# Substitutions in a minibinder against an Imm30 family immunity protein

A phenylalanine in a loop, just ahead of a helix, marked this largely acidic site on the Imm30 family immunity protein of Clostridium sp. DJ247.

Target sequence: MSFKKEIFELREITAEEFGDAEAFIEIYEYLWDNADNSIIADLCSVFNDNMSFDSLIGNFNEMILDIASRCGLESGMIEITKGTPRMLPQGKEWAIRMHKLILNSEPYNNFYINAIKKVDETTRRVIVDILNQIKKQQPNEYSNKVDKILEQVC

Starting 70-residue minibinder: SFMREQYDIAERLVDAPLEELEEEAREAARDHYRSRSDLYALNEEELERMVDSVVDDVILLREQIKERRQ

A model of the two together, with the target as the first chain:
């Protein structure tokens, strides 16, 4: 199943500052029950910094990571990395939050590094720019983690 | 789901005093972030800031629910 209608509906909701949170939740629960790694890149396109409910719907980042853990971290991290350009420019803060969650979680580390090495050069440059932004925003928390990754992928 | 739990709190407490809504939303948000220490490395100050942001969103969610039911 492609879930293209569900993805389109979520994108319509997140494009509005005060989008219908109940509708978002209903579609979210359906996707969680049915999703695998093949739709992760499409799920990445849902994020929009315009929506005001960003703390409430922050669980959407967790769902994507949990799909990857459930369905296989090797392919899941590749799909998250490939999907990250789909978050930009409209969901840049979400992309930063997603990659922080990955950085916080030791089990993801090697799969994340390998995914960055496997994606095309344009996508890799996007990830490197996000990692540098994380380091710039919170150098005390993330400089060491970011530098170690960049040494291995650049 | 976390989102469903917070929606249910806002709906159930749609006419309740704001303090009651805040207390329930805050407790549920704390429980969630504490249960996800695999993703969130938060000290107490950081946790409370994230919980505060969720509570603000739940208040807004309650207003959205009220508007749709008028």

All structures and effects on binding here came from computation, so they are plausible guesses rather than measurements.

That phenylalanine, target F53, lay against the binder's third helix. The binder's first helix met target I25, Y28 and E29, while the loop after its second helix reached target E62 and N104.

## Round 1: R4K

R4K made no predicted difference to binding compared with the starting design. In the first helix, lysine still touched target E29 but gave up arginine's salt bridge to it and the contact with target I25, suggesting that both were dispensable.

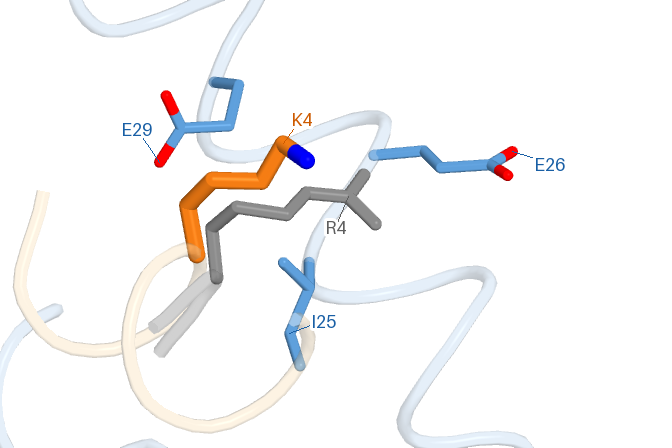
R4K beside target I25, E26 and E29, with the old side chain gray, the new one orange and target residues blue. Only one of the repeated predictions is pictured each time, with dashes for its possible hydrogen bonds; the text goes by what most predictions agree on, which may be fewer bonds.

## Round 2: Q6A+P17D+D38E

With Q6A+P17D+D38E, the binder was expected to bind much as before. Alanine in the first helix lost glutamine's contact with target L56, and loop position 17 stayed out of the interface. Loop residue 38 lost its backbone hydrogen bond to target S105, and binder R36 its salt bridge to target D66, at no evident net cost.

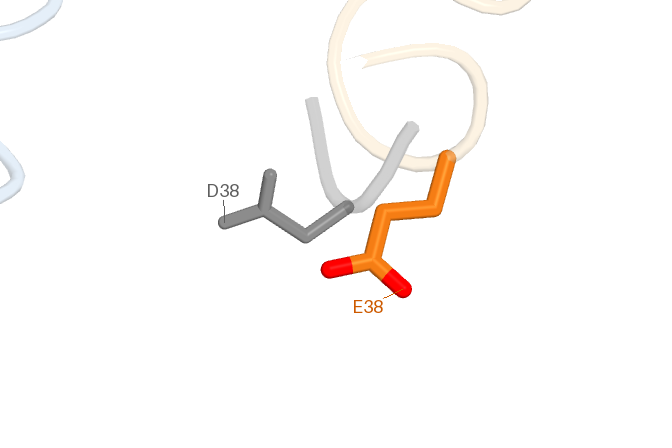
D38E, with no target residue near enough to draw.

## Round 3: A41M

The A41M variant matched the current lead in modelled binding. Methionine rested against target N104, which the loop alanine had only grazed, but the added contact apparently counted for little.

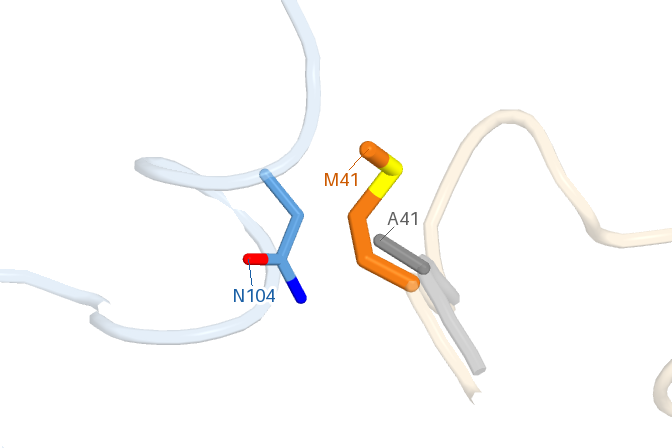
A41M beside target N104.

## Round 4: D57E

Introducing D57E brought no shift in predicted binding. The third-helix aspartate had hydrogen-bonded to the backbone of target S55 and L56. Glutamate kept those bonds and added others to target D54 and S55, so either acid seemed to suit this spot.

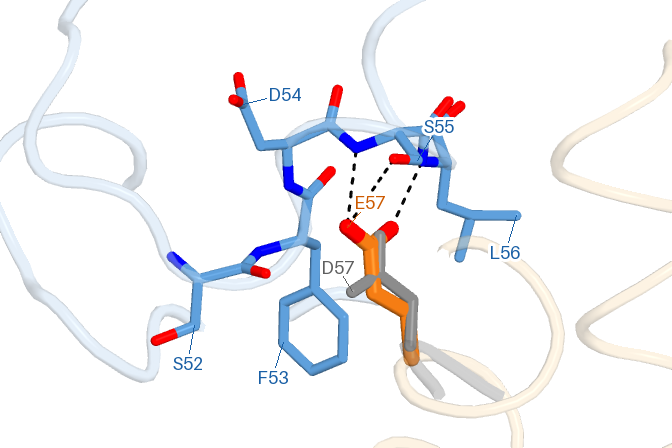
D57E against target S52 through L56.

## Round 5: M3R+S53Y+D57F

For M3R+S53Y+D57F, computed affinity fell far below the current lead's. No reliable pose emerged, so the new contacts were unknown. Binder M3 had nestled among target F24, I25 and Y28, probably a poor home for a charge. In the third helix, tyrosine added bulk near target S55, and phenylalanine removed a hydrogen-bonding acid. No single substitution could be blamed.

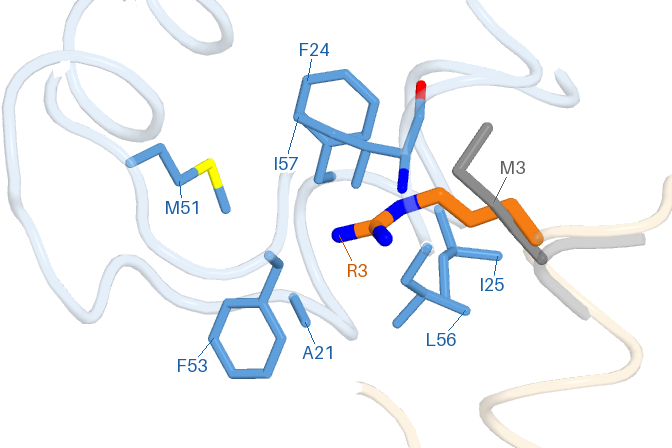
M3R laid onto the earlier design's pose, near target F24, I25, L56 and I57.

## Round 6: F2L+Q6M+D57L

F2L+Q6M+D57L improved predicted binding, and this variant became the current lead. Binder L2 only brushed target N59, M6 lacked glutamine's contact with target L56, and L57 touched that leucine without aspartate's hydrogen bonds. Meanwhile, the backbones of binder M3 and S53 gained hydrogen bonds to target N59 and S55, respectively. The contacts did not reveal which substitution helped.

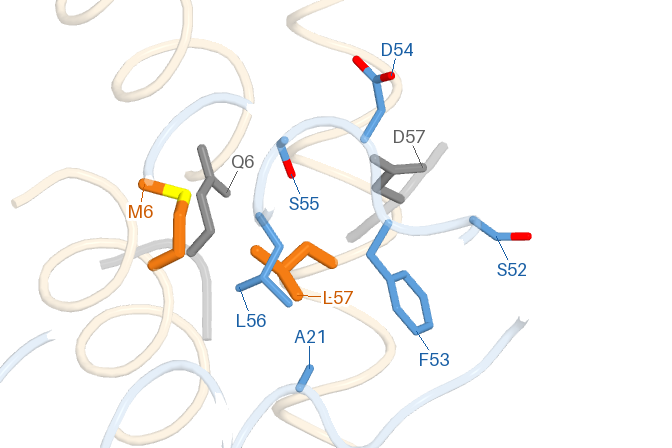
D57L and Q6M near target A21 and S52 through L56.

## Round 7: R36N

With R36N, the binder was predicted to bind far less avidly. The loop arginine had formed salt bridges with target E62 and D66, whereas asparagine made no lasting contact. It presumably lacked both the reach and the charge for this acidic patch.

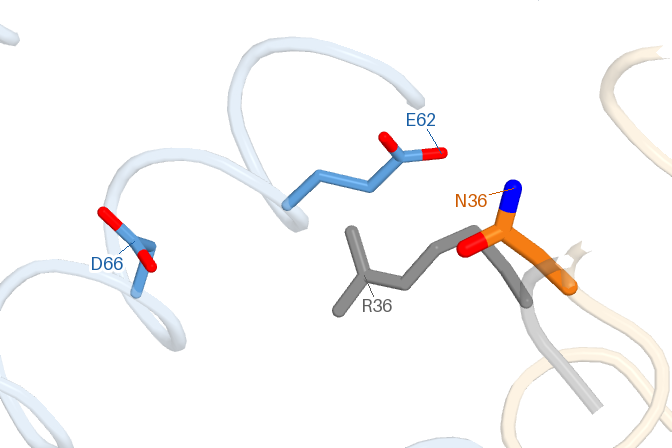
R36N opposite target E62 and D66.

## Round 8: R36Y

The R36Y variant was modelled as a much weaker binder than the current lead. Tyrosine merely grazed target E62 and replaced neither salt bridge. That small and large neutral residues both failed pointed to a need for positive charge.

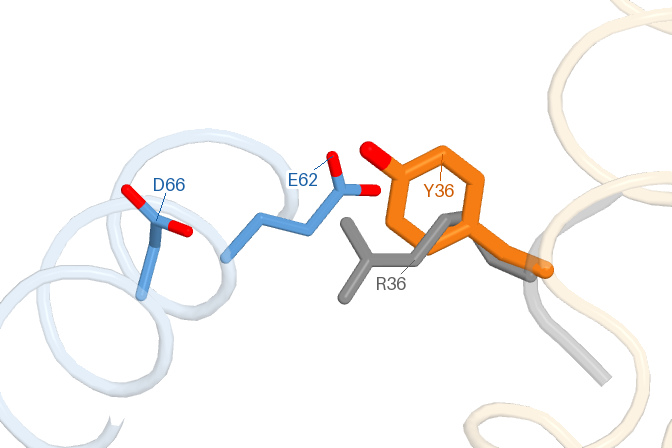
R36Y opposite target E62 and D66.

## Round 9: M3G

Introducing M3G improved computed binding, and the substitution joined the current lead. Methionine's packing against target F24, I25, Y28 and L56 disappeared, but glycine's backbone hydrogen-bonded to target Y28 as well as N59. Binder S1 also gained contacts with target E29 and W32. Removing the side chain may have let the start of the first helix settle closer.

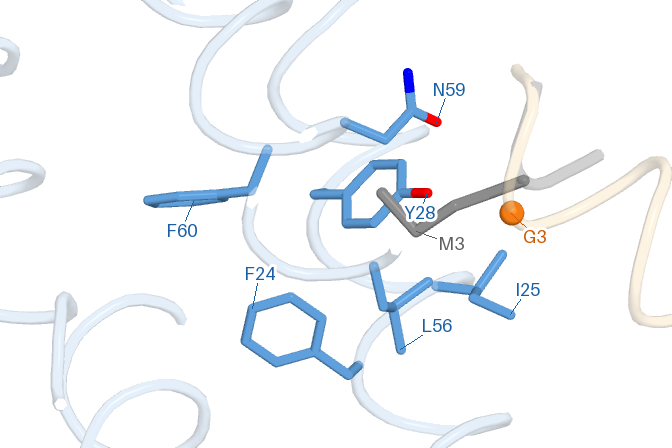
M3G among target F24, I25, Y28, L56 and N59.

## Round 10: D56R

For D56R, predicted affinity stayed level. The third-helix aspartate had no stable partner, and arginine scarcely reached target D54, so the complementary charge probably went unused.

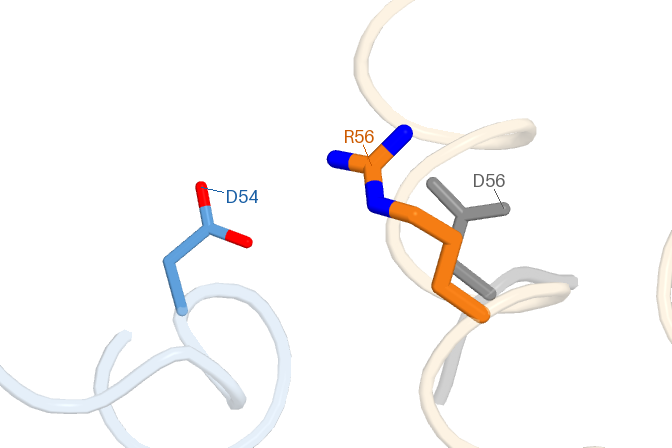
D56R near target D54.

## Round 11: L57D

L57D strengthened modelled binding and was carried forward. The restored aspartate kept leucine's contact with target F53 and exchanged packing on target L56 for hydrogen bonds to the target's D54 and S55 backbone and S55 side chain. Exposed backbone amides at the start of a helix suit a carboxylate, which likely explained the gain. Round 6 may therefore have succeeded despite D57L, although position 3 had changed since.

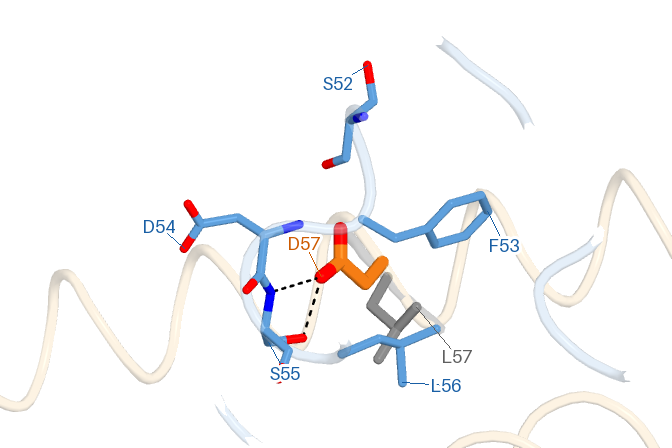
L57D against target S52 through L56.

## Round 12: S1I

With S1I, the binder was expected to bind just as before. At the binder's N-terminus, isoleucine kept serine's packing against target E29 and W32 but lost the hydrogen bond to E29, which thus seemed optional.

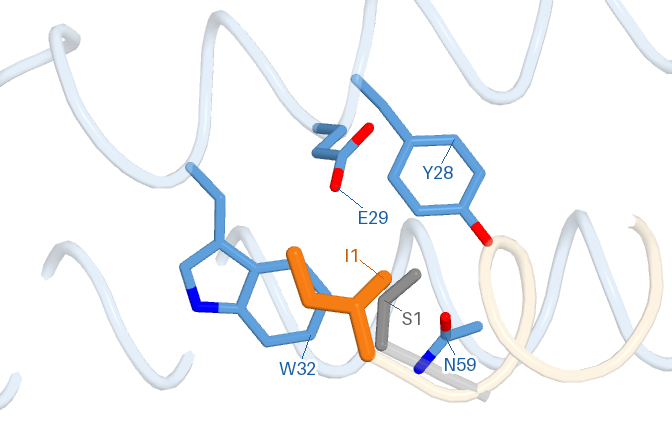
S1I near target Y28, E29, W32 and N59.

## Round 13: A41R

The A41R variant was no different from the current lead in predicted binding. Arginine lay against target N104 and hydrogen-bonded to its backbone, but also approached the positive charge of target K145. These effects may have cancelled.

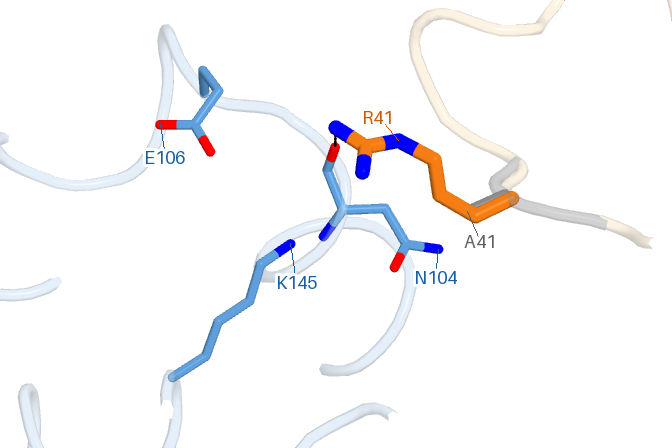
A41R near target N104, E106 and K145.

## Round 14: D38G

Introducing D38G left computed binding unchanged. The loop lost its backbone hydrogen bond to target S105, while binder Y40 gained one to target N104. As in round 2, binder R36 let go of target D66 without penalty, hinting that its bridge to E62 mattered more.

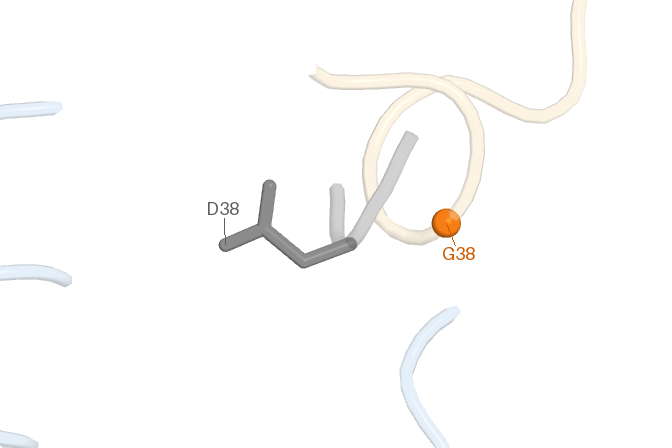
D38G, with no target residue near enough to draw.

## Round 15: M50L

For M50L, modelled affinity held steady. Both side chains only skimmed target R97 from the third helix, so this conservative exchange had little to disturb.

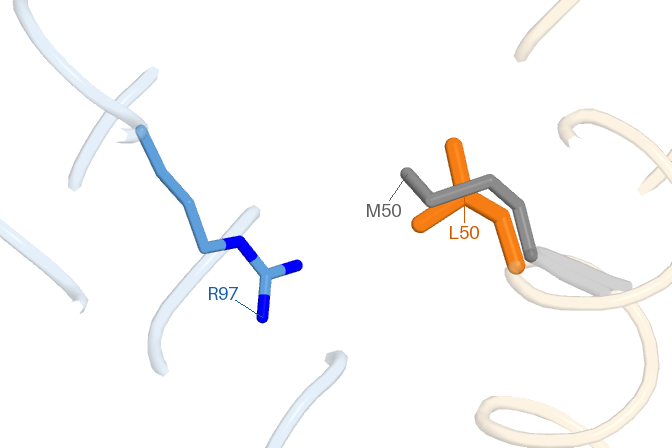
M50L near target R97.

## Round 16: D57G

D57G weakened predicted binding. Glycine lost the hydrogen bonds to target D54 and S55 and hardly met F53, supporting the case for a carboxylate here. Binder S1 also moved off target E29 and W32, so the cost may not have been purely local.

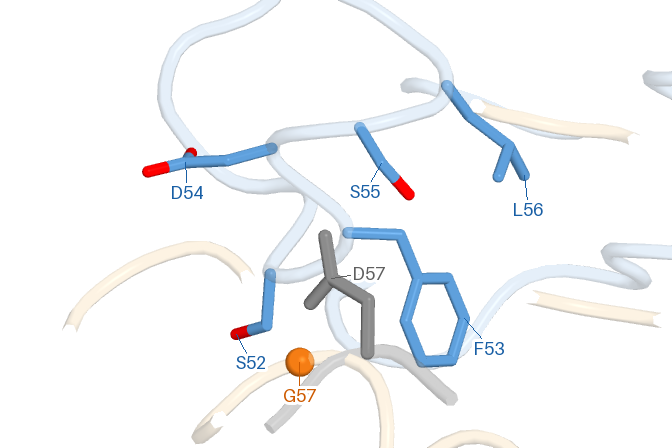
D57G against target S52 through L56.

## Round 17: Q64K

With Q64K, the binder was predicted to bind about as avidly as before. Late in the third helix, glutamine had hydrogen-bonded to the backbone of target F18, G19 and A21, whereas lysine simply leaned on F18. Attraction to nearby target acids may have compensated, though no salt bridge to lysine appeared.

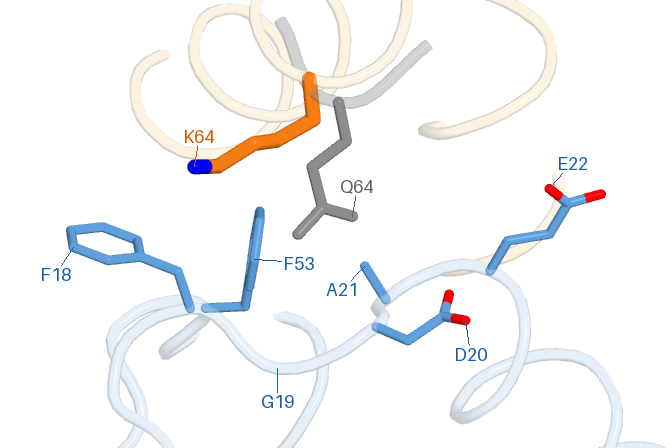
Q64K near target F18 through E22 and F53.

## Round 18: V54R

The V54R variant was computed to be a far weaker binder than the current lead. Arginine kept the third-helix valine's contact with target S55 and even added a salt bridge to target D54, so local contacts did not explain the drop. Binder S1 lost its hold on target E29 and W32, suggesting that the extra bulk shifted the pose.

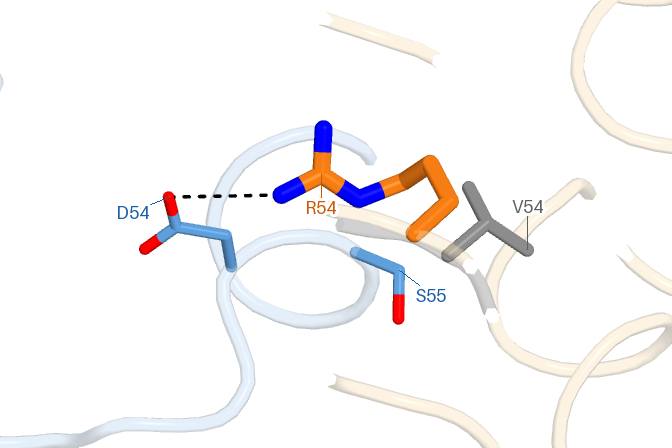
V54R beside target D54 and S55.

## Round 19: L61M

Introducing L61M produced no shift in expected binding. In the third helix, methionine kept contact with target A21 and traded target I25 for F53 and L56, apparently an even exchange of hydrophobic packing.

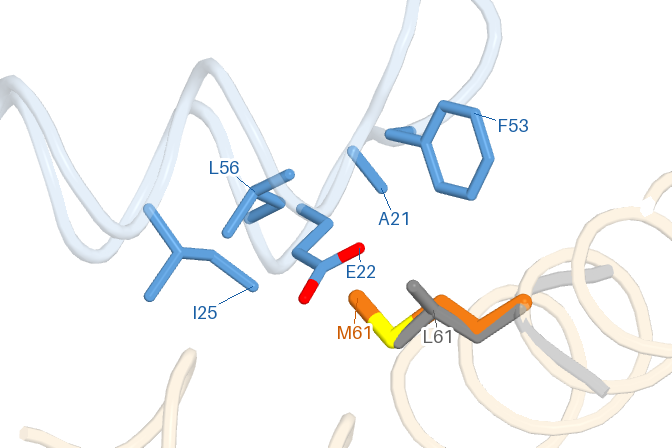
L61M among target A21, I25, F53 and L56.

## The final design

The best design was the lead from round 11, which carried F2L+M3G+Q6M and was predicted to bind far better than the start.

Final sequence: SLGREMYDIAERLVDAPLEELEEEAREAARDHYRSRSDLYALNEEELERMVDSVVDDVILLREQIKERRQ

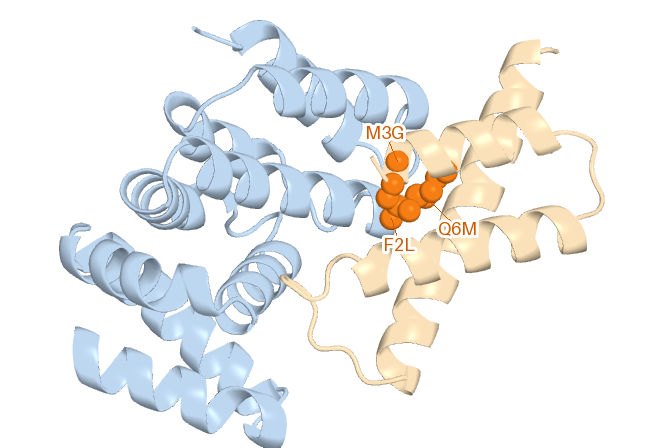
The final complex, with the target pale blue, the binder pale orange and side chains that differ from the start as orange spheres.

## What the target wanted

The predictions favored arginine at binder position 36, facing target E62 and D66, and a carboxylate at 57, meeting the backbone around target D54 and S55. They preferred glycine to methionine at binder position 3, where the backbone bonded to target Y28 and N59, and compact valine to arginine at 54. Either leucine or methionine served at 61. Binder H32, L39 and Y40 around target E62, and binder R68 beside target D20 and E22, also formed part of the interface but were never varied.

The substitutions tried at binder positions 1, 4, 38, 41, 50, 56 and 64 made little predicted difference, even when contacts came or went. The predictions argued against neutral replacements at 36, glycine or leucine at 57, arginine at 54 despite its salt bridge, and the combination M3R+S53Y+D57F.